Designing a minibinder against a DUF1795 protein

The surface this binder covers is a stretch of strands, bordered by loops and a short helical segment, where hydrophobic side chains lie among charged ones. It belongs to a DUF1795 domain-containing protein from Actinomycetes.

Target sequence: MSLSTYWLLPPRWSSCPKEEISSILNQAFGSTGDTQDQTTADNTEQDSTSPEGGVIALAVGPIDADYDFTPTLLVLASPIPASTTPAQALADSARSMSDQVPGFRMLEDCEWPARPESSHLRTGIYIQGSVPITACQWAWIHSDGGNDFLLTATATMTTPAFGDLNDDVLAIIMSLEVRNA

The binder is a helical miniprotein of 92 residues, which starts as: MSRQAKFAEFLQKDGGVEEWMRQLYSADGDSPVEERADWLIEQGNSEEIRKVLEEEGVTKLEFFLLAFKEFPDRPTPEEVVEFIRSIKERFD

In silico complex, binder last:
Amino acid sequence: MSLSTYWLLPPRWSSCPKEEISSILNQAFGSTGDTQDQTTADNTEQDSTSPEGGVIALAVGPIDADYDFTPTLLVLASPIPASTTPAQALADSARSMSDQVPGFRMLEDCEWPARPESSHLRTGIYIQGSVPITACQWAWIHSDGGNDFLLTATATMTTPAFGDLNDDVLAIIMSLEVRNA
Amino acid sequence: MSRQAKFAEFLQKDGGVEEWMRQLYSADGDSPVEERADWLIEQGNSEEIRKVLEEEGVTKLEFFLLAFKEFPDRPTPEEVVEFIRSIKERFD
């Protein structure tokens, strides 16, 4: 069973074909991330053939040349084990975010009053090498006829760029739909 | 746009946000720098401060970064409220 996504990207953001996601994430973390050929359409539907769980969508934003950092918005889906309630899965994911990123400090973990409905927004900061990073993550439950998935949409950007990029990220999040294939 | 541009400029002043975060991440646990950062995070999540932040349209991230730079020592809650209310004058 596959999940697919639909979103509206602002002009400075591009959707990544599923087969290129690993390469793009490696490049965004470890290189200048020069993406001068960015002619991606504003409206993009993701390939619905992704395996159960894992990355179902990725968008990249404008490079921060000061830090050689490419902001990303990454949508992940994780099947919820039968032994775990949806509420437990949401709580576990917040703990995991704090525990798995070295030096992560969570500034906020609150109910989000808009789309995705019944989601939680978590905002945190950390440093990677000398790059100050802000992560904003929306987490919610998506149901597929008796199968529940934990969905997270995580925006990662340099902390100085947050003020410039936040409205773009919110626009994408408000337009994001996850569909059963 | 002008508030976000002024915000970014303020954060880059005097070594920028990377210098603040480097100080935070170079300290051992329970350092005064870490204690101040954690206290400010807690203040931003208190009901009183949360309400003021909502009234002024200031995100918790903006609050943390501005307050960490503004206050070298732990401010009182009243000083924090006054600071948040001053943000429009400084960045509008």
């Amino acid at each position: 069973m596959s999940l697919s996504t639909y979103w509206l990207l602002p002009p400075r953001w591009s959707s990544c074909p599923k087969e290129e996601i690993s390469s793009i994430l490696n490049q965004a973390f470890g290189s200048t991330g020069d993406t001068q050929d960015q002619t991606t359409a504003d409206n993009t539907e993701q390939d619905s053939t992704s395996p159960e769980g894992g990355v179902i969508a990725l968008a990249v934003g404008p490079i921060d040349a000061d830090y050689d950092f490419t902001p990303t918005l990454l949508v992940l889906a994780s099947p919820i084990p039968a032994s775990t309630t949806p509420a437990q899965a949401l709580a576990d994911s917040a703990r995991s975010m704090s525990d798995q990123v070295p030096g992560f400090r969570m500034l906020e973990d609150c109910e989000w009053p808009a789309r995705p409905e019944s989601s939680h927004l978590r905002t945190g900061i950390y440093i990677q090498g000398s790059v100050p990073i802000t992560a904003c993550q929306w987490a919610w439950i998506h149901s597929d006829g008796g199968n529940d998935f934990l969905l997270t949409a995580t925006a990662t950007m340099t902390t100085p760029a947050f003020g410039d990029l936040n409205d773009d990220v919110l626009a994408i999040i408000m337009s994001l739909e996850v569909r059963n294939a | 746009m002008s508030r976000q541009a002024k915000f970014a400029e303020f954060l880059q002043k005097d070594g920028g946000v990377e210098e603040w975060m480097r100080q935070l991440y170079s300290a051992d646990g329970d350092s005064p720098v870490e204690e101040r950062a954690d206290w400010l995070i807690e203040q931003g999540n208190s009901e009183e401060i949360r309400k003021v932040l909502e009234e002024e349209g200031v995100t918790k991230l903006e609050f943390f970064l501005l307050a960490f730079k503004e206050f070298p020592d732990r401010p009182t809650p009243e000083e924090v409220v006054e600071f948040i209310r001053s943000i429009k004058e400084r960045f509008d």

All structures and binding effects described here are computed, and none is measured. Each step makes one or more replacements in the template, meaning the best design so far, and is ranked against it.

1. What does V17M do in the binder's second helix? It ranks about level with the template and is not kept. Valine touches target P160, and the longer methionine also reaches target P132 and T159. Meanwhile, binder E18 loses its packing against target Y67, which may offset the gain.

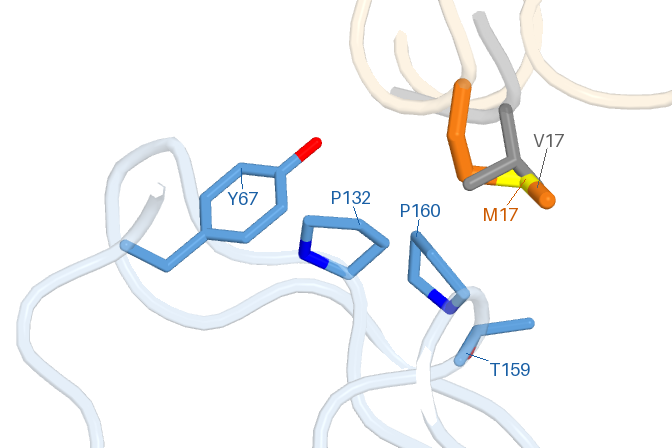
V17M, with the old side chain in gray, the new one in orange, and target Y67, P132, T159 and P160 in blue. In every panel, a dashed line is a polar contact in that particular model; a bond that most other predictions lack is treated as absent in the text.

2. How do E18F, N45K and L61H fare together? The design ranks lower. In the template, E18 hydrogen-bonds to target Y67, N45 bonds to the backbone of target L107, and L61 rests against target L107 and F162. The variant cannot be placed reliably on the target, so its contacts are unknown, and no single replacement can be blamed.

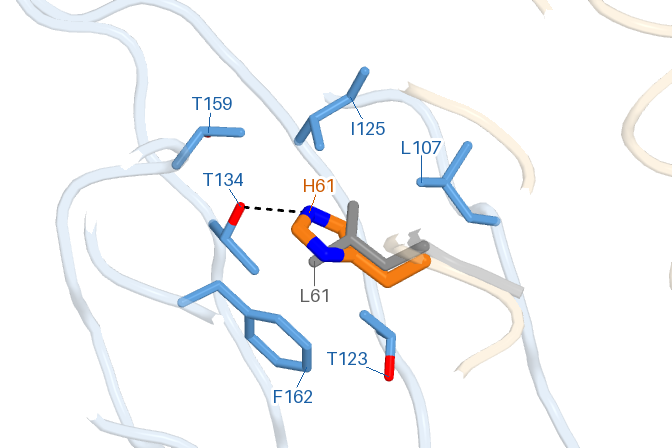
L61H, with target residues including L107, I125, T159 and F162.

3. What about E34I and N45D, both in the third helix? The pair is expected to reduce affinity. Isoleucine cannot keep the salt bridge from E34 to target R105, and an aspartate side chain cannot donate a hydrogen bond to the target backbone as asparagine can. Either could matter, but the variant's binding position is too uncertain to say.

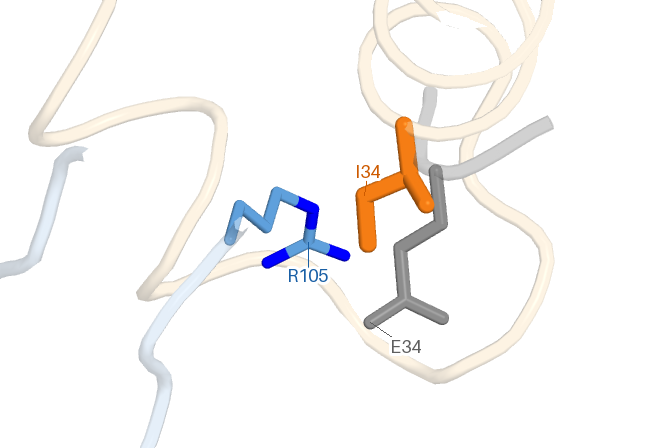
E34I beside target R105.

4. What happens with Q12R in the first helix? It ranks far higher and becomes the template. Glutamine only grazes target P160, whereas arginine lies against that proline and forms salt bridges with D64 and D66 in a target loop. Binder L11 also gains contact with target P160. A long, positive side chain reaching this acidic loop is the likely source of the improvement.

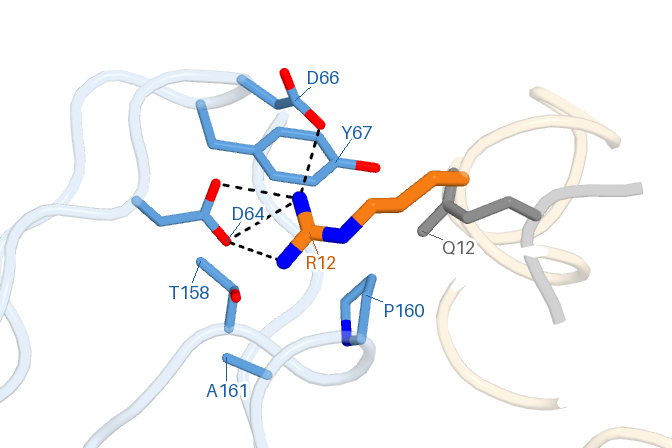
Q12R, with target residues including D64, D66 and P160.

5. Does T76S, in a binder loop, make a difference? The ranking hardly moves, and the template stays. Neither threonine nor serine makes lasting contact with the target here.

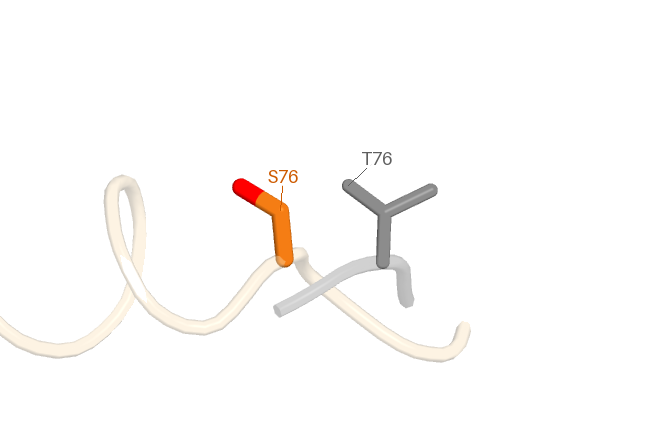
T76S, with no target residue near enough to draw.

6. Where do M21L and Y25V, in the second helix, leave the design? They are expected to enhance affinity, and both are carried forward. Leucine keeps methionine's contacts with target I125, I127 and P132 but drops target Y126. Valine gives up tyrosine's packing and its hydrogen bond to the backbone of target G103, and only brushes the surface. Leucine may suit this hydrophobic patch, but the thinner contacts do not explain the gain, and neither replacement is tested alone.

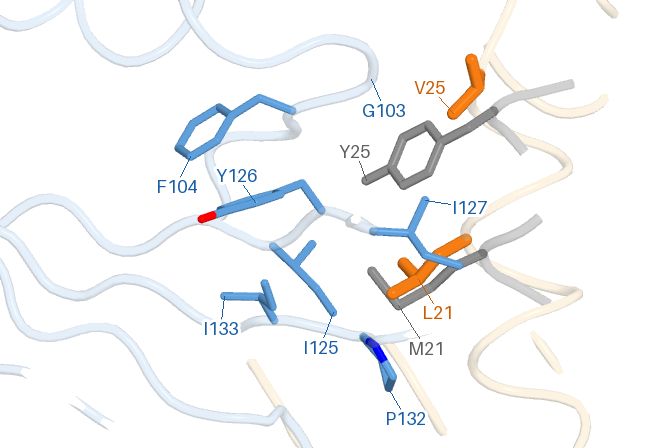
M21L and Y25V, with target residues including G103, I125, Y126, I127 and P132.

7. What is the effect of K60V in the fifth helix? The variant ranks lower. Lysine forms a salt bridge with target E108, while valine simply sits against target L107 and E108. Binder R50 picks up a bridge to that glutamate, but binder E18 loses its hold on target Y67. The new contacts apparently do not make up for the lost ones.

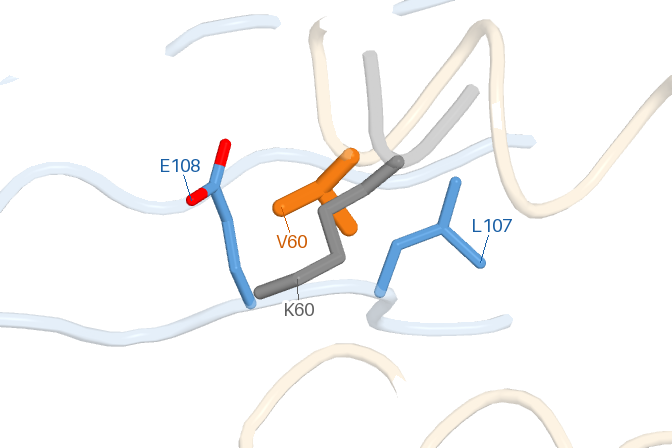
K60V beside target L107 and E108.

8. How does L24M in the second helix compare? It is expected to reduce affinity, so leucine stays. Leucine skims target G103 and R105, and methionine makes fuller contact with that arginine. Other packing grows too, although binder L65 parts from target I125. The contacts offer no clear reason for the decline.

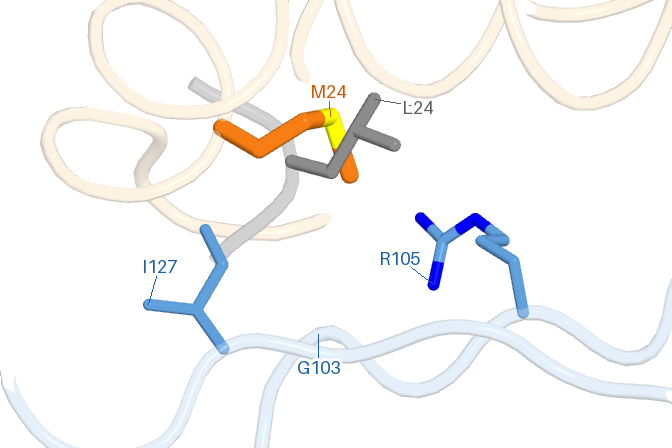
L24M near target G103, R105 and I127.

9. What if K13E accompanies K60V? This combination ranks below the template. Position 13, in the first helix, has no stable target contact with either side chain. Valine again trades the salt bridge to target E108 for packing, a plausible cause given its result alone in step 7.

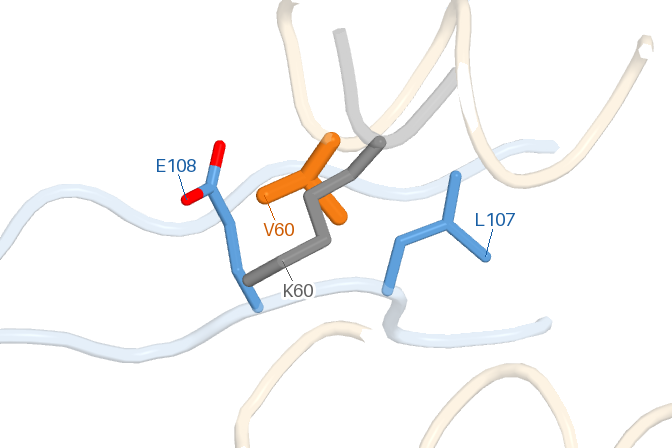
K60V, with target L107 and E108.

10. Does F64L in the fifth helix shift the ranking? It makes little difference and is not adopted. Both phenylalanine and leucine lean on target L107, which suggests that this contact does not require an aromatic ring.

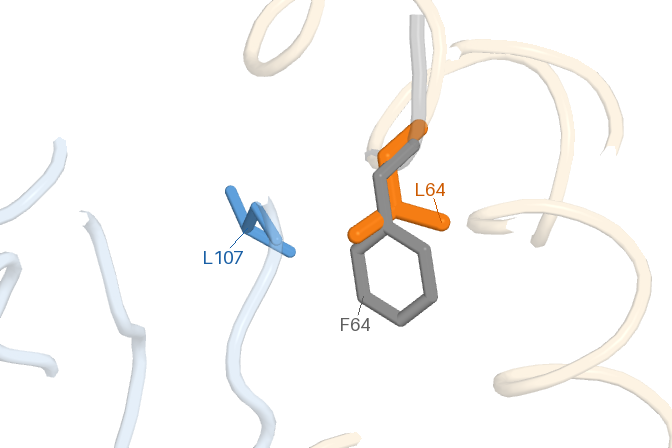
F64L next to target L107.

11. What comes of combining R22Q, V25H and Q43L? The design ranks higher, and all three enter the template. Where valine hardly reaches the target, histidine hydrogen-bonds to the backbone of target P102 and nestles against target P102 and I127. Position 22 stays in glancing contact with target I127 and G129, and position 43 has no steady contact before or after. The histidine's polar ring is the most visible explanation, though this step does not isolate it.

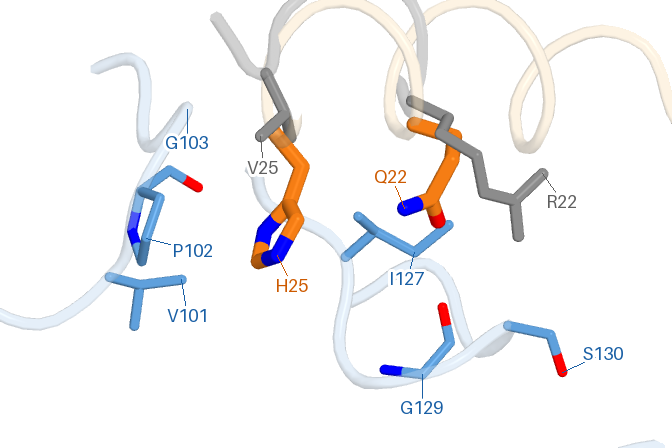
V25H and R22Q, with target residues including P102, G103, I127 and G129.

12. How does the design respond to K69L, V81I and F83L? Predicted affinity is essentially unchanged, and the template stands. These positions, in the fifth and sixth helices, make no sustained target contact in either design.

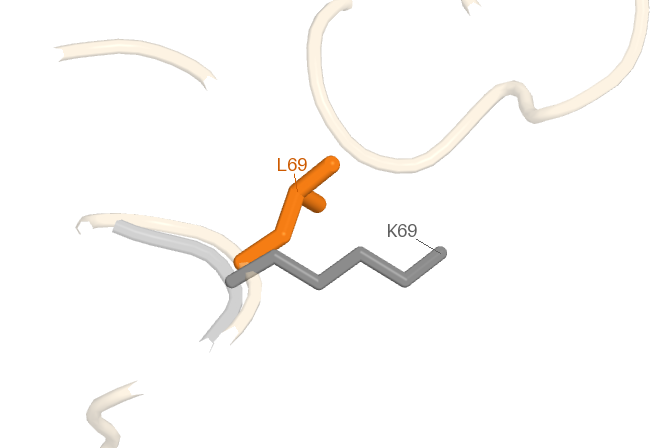
K69L, with no target residue close enough to show.

13. What do R12M and E18F do as a pair? They are expected to reduce affinity sharply. Methionine touches target D66, Y67 and P160 but cannot form arginine's salt bridges. Phenylalanine stays against target P132 but loses glutamate's hydrogen bond to target Y67 and its contact with target I127. Step 4 points to the missing arginine as a major cause, although E18F may contribute.

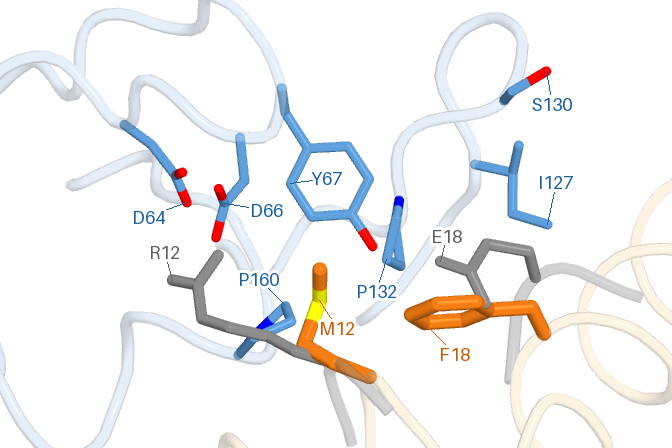
R12M and E18F, with target residues including D64, D66, Y67, P132 and P160.

14. And E34Q, E54R and K60V together? The result ranks lower. Glutamine turns the salt bridge with target R105 into a hydrogen bond, and valine loses the bridge to target E108, which binder R50 again takes up. Position 54 remains off the interface. Weaker charge pairing is a reasonable reading, but K60V ranks lower even alone, so the cost of E34Q is unknown.

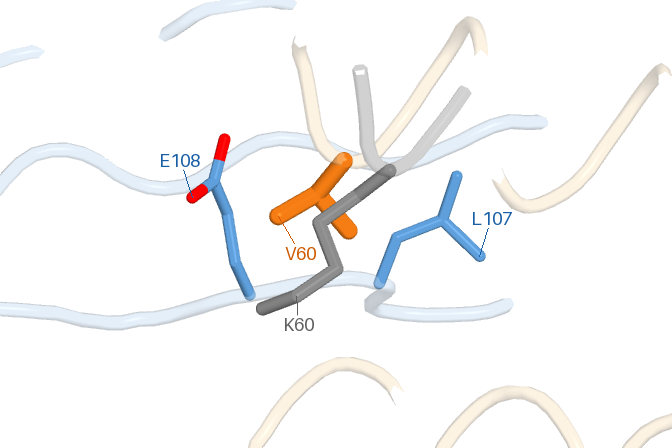
K60V alongside target L107 and E108.

15. What follows from E47P and F63V? Together they are expected to reduce affinity. Neither position holds a steady target contact before or after, so direct contacts do not explain it. Proline might disturb the fourth helix, or the smaller valine might loosen the binder's own packing around the fifth.

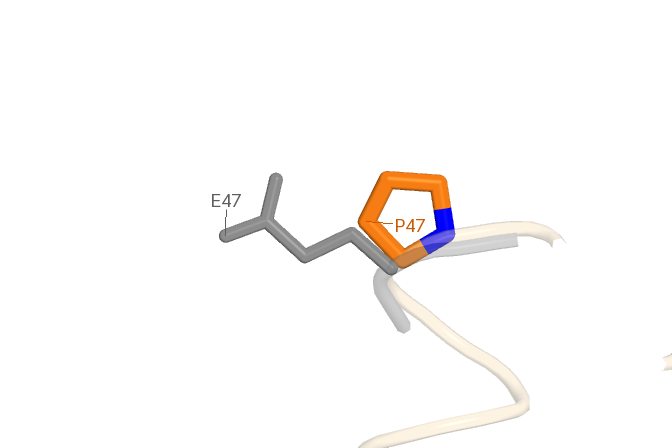
E47P, with no target residue within drawing range.

16. How do Q4Y and R12S, both in the first helix, perform? The design ranks far lower. Tyrosine touches target G163 just as glutamine does. Serine, short and uncharged, loses the salt bridges to target D64 and D66 and only grazes target Y67 and P160. Losing arginine is again the likely cause, though an effect of Q4Y cannot be excluded.

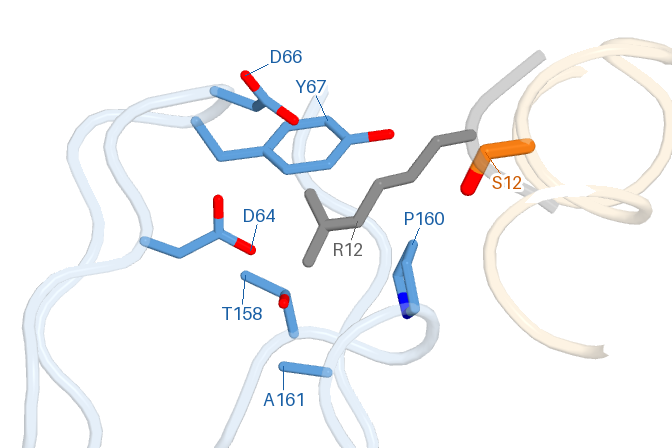
R12S, with target residues including D64, D66, Y67 and P160.

17. Does Q23E in the second helix change anything? It ranks about the same and is left out. Neither side chain engages the target steadily, so the added charge has no evident partner there.

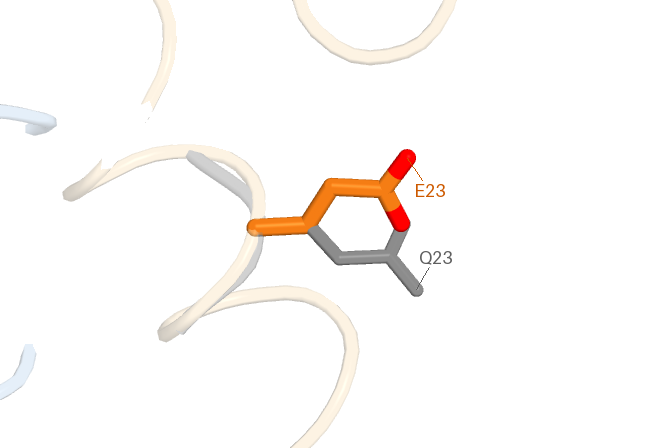
Q23E, with no target residue near enough to appear.

The best design overall comes from step 11 and ranks far higher than the start, with a confidently predicted interface. It carries Q12R, M21L, R22Q, Y25H (by way of valine) and Q43L.

Final sequence: MSRQAKFAEFLRKDGGVEEWLQQLHSADGDSPVEERADWLIELGNSEEIRKVLEEEGVTKLEFFLLAFKEFPDRPTPEEVVEFIRSIKERFD

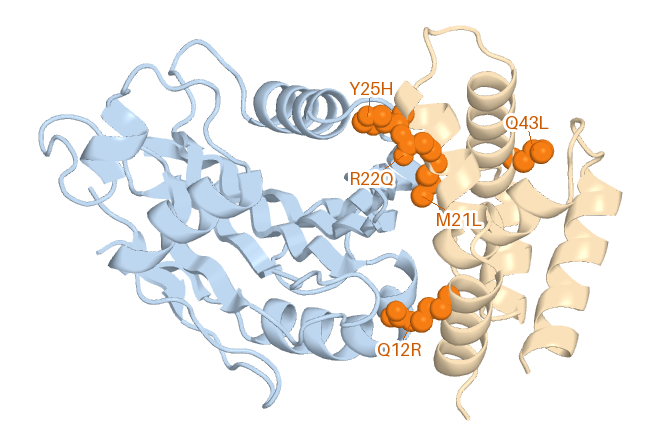
The whole final complex, with the target in pale blue, the binder in pale orange, and side chains that differ from the start as orange spheres.

For this target, the predictions favor hydrophobic packing flanked by matched charges. The strongest case is for arginine at binder position 12, facing target D64 and D66. Lysine at 60, opposite target E108, is preferred to valine. Binder E34 and D38 pair with target R105, while binder E18, H25 and N45 supply hydrogen bonds to target Y67 and the backbones of target P102 and L107, respectively. The individual worth of these last residues is untested.

In the hydrophobic part, the favored design sets binder L21 against target I125, I127 and P132, with binder I41, L61, F64 and L65 covering target L107, I125, T159 and F162. Leucine serves about as well as phenylalanine at binder position 64 and better than methionine at 24. The predictions argue against removing the positive charges at 12 and 60, stripping several polar contacts at once, or combining a helix proline with a smaller hydrophobic residue, even away from the interface. Extra contact alone is a poor guide to predicted affinity, and the clearest gain comes from a side chain whose charge complements the surface it reaches.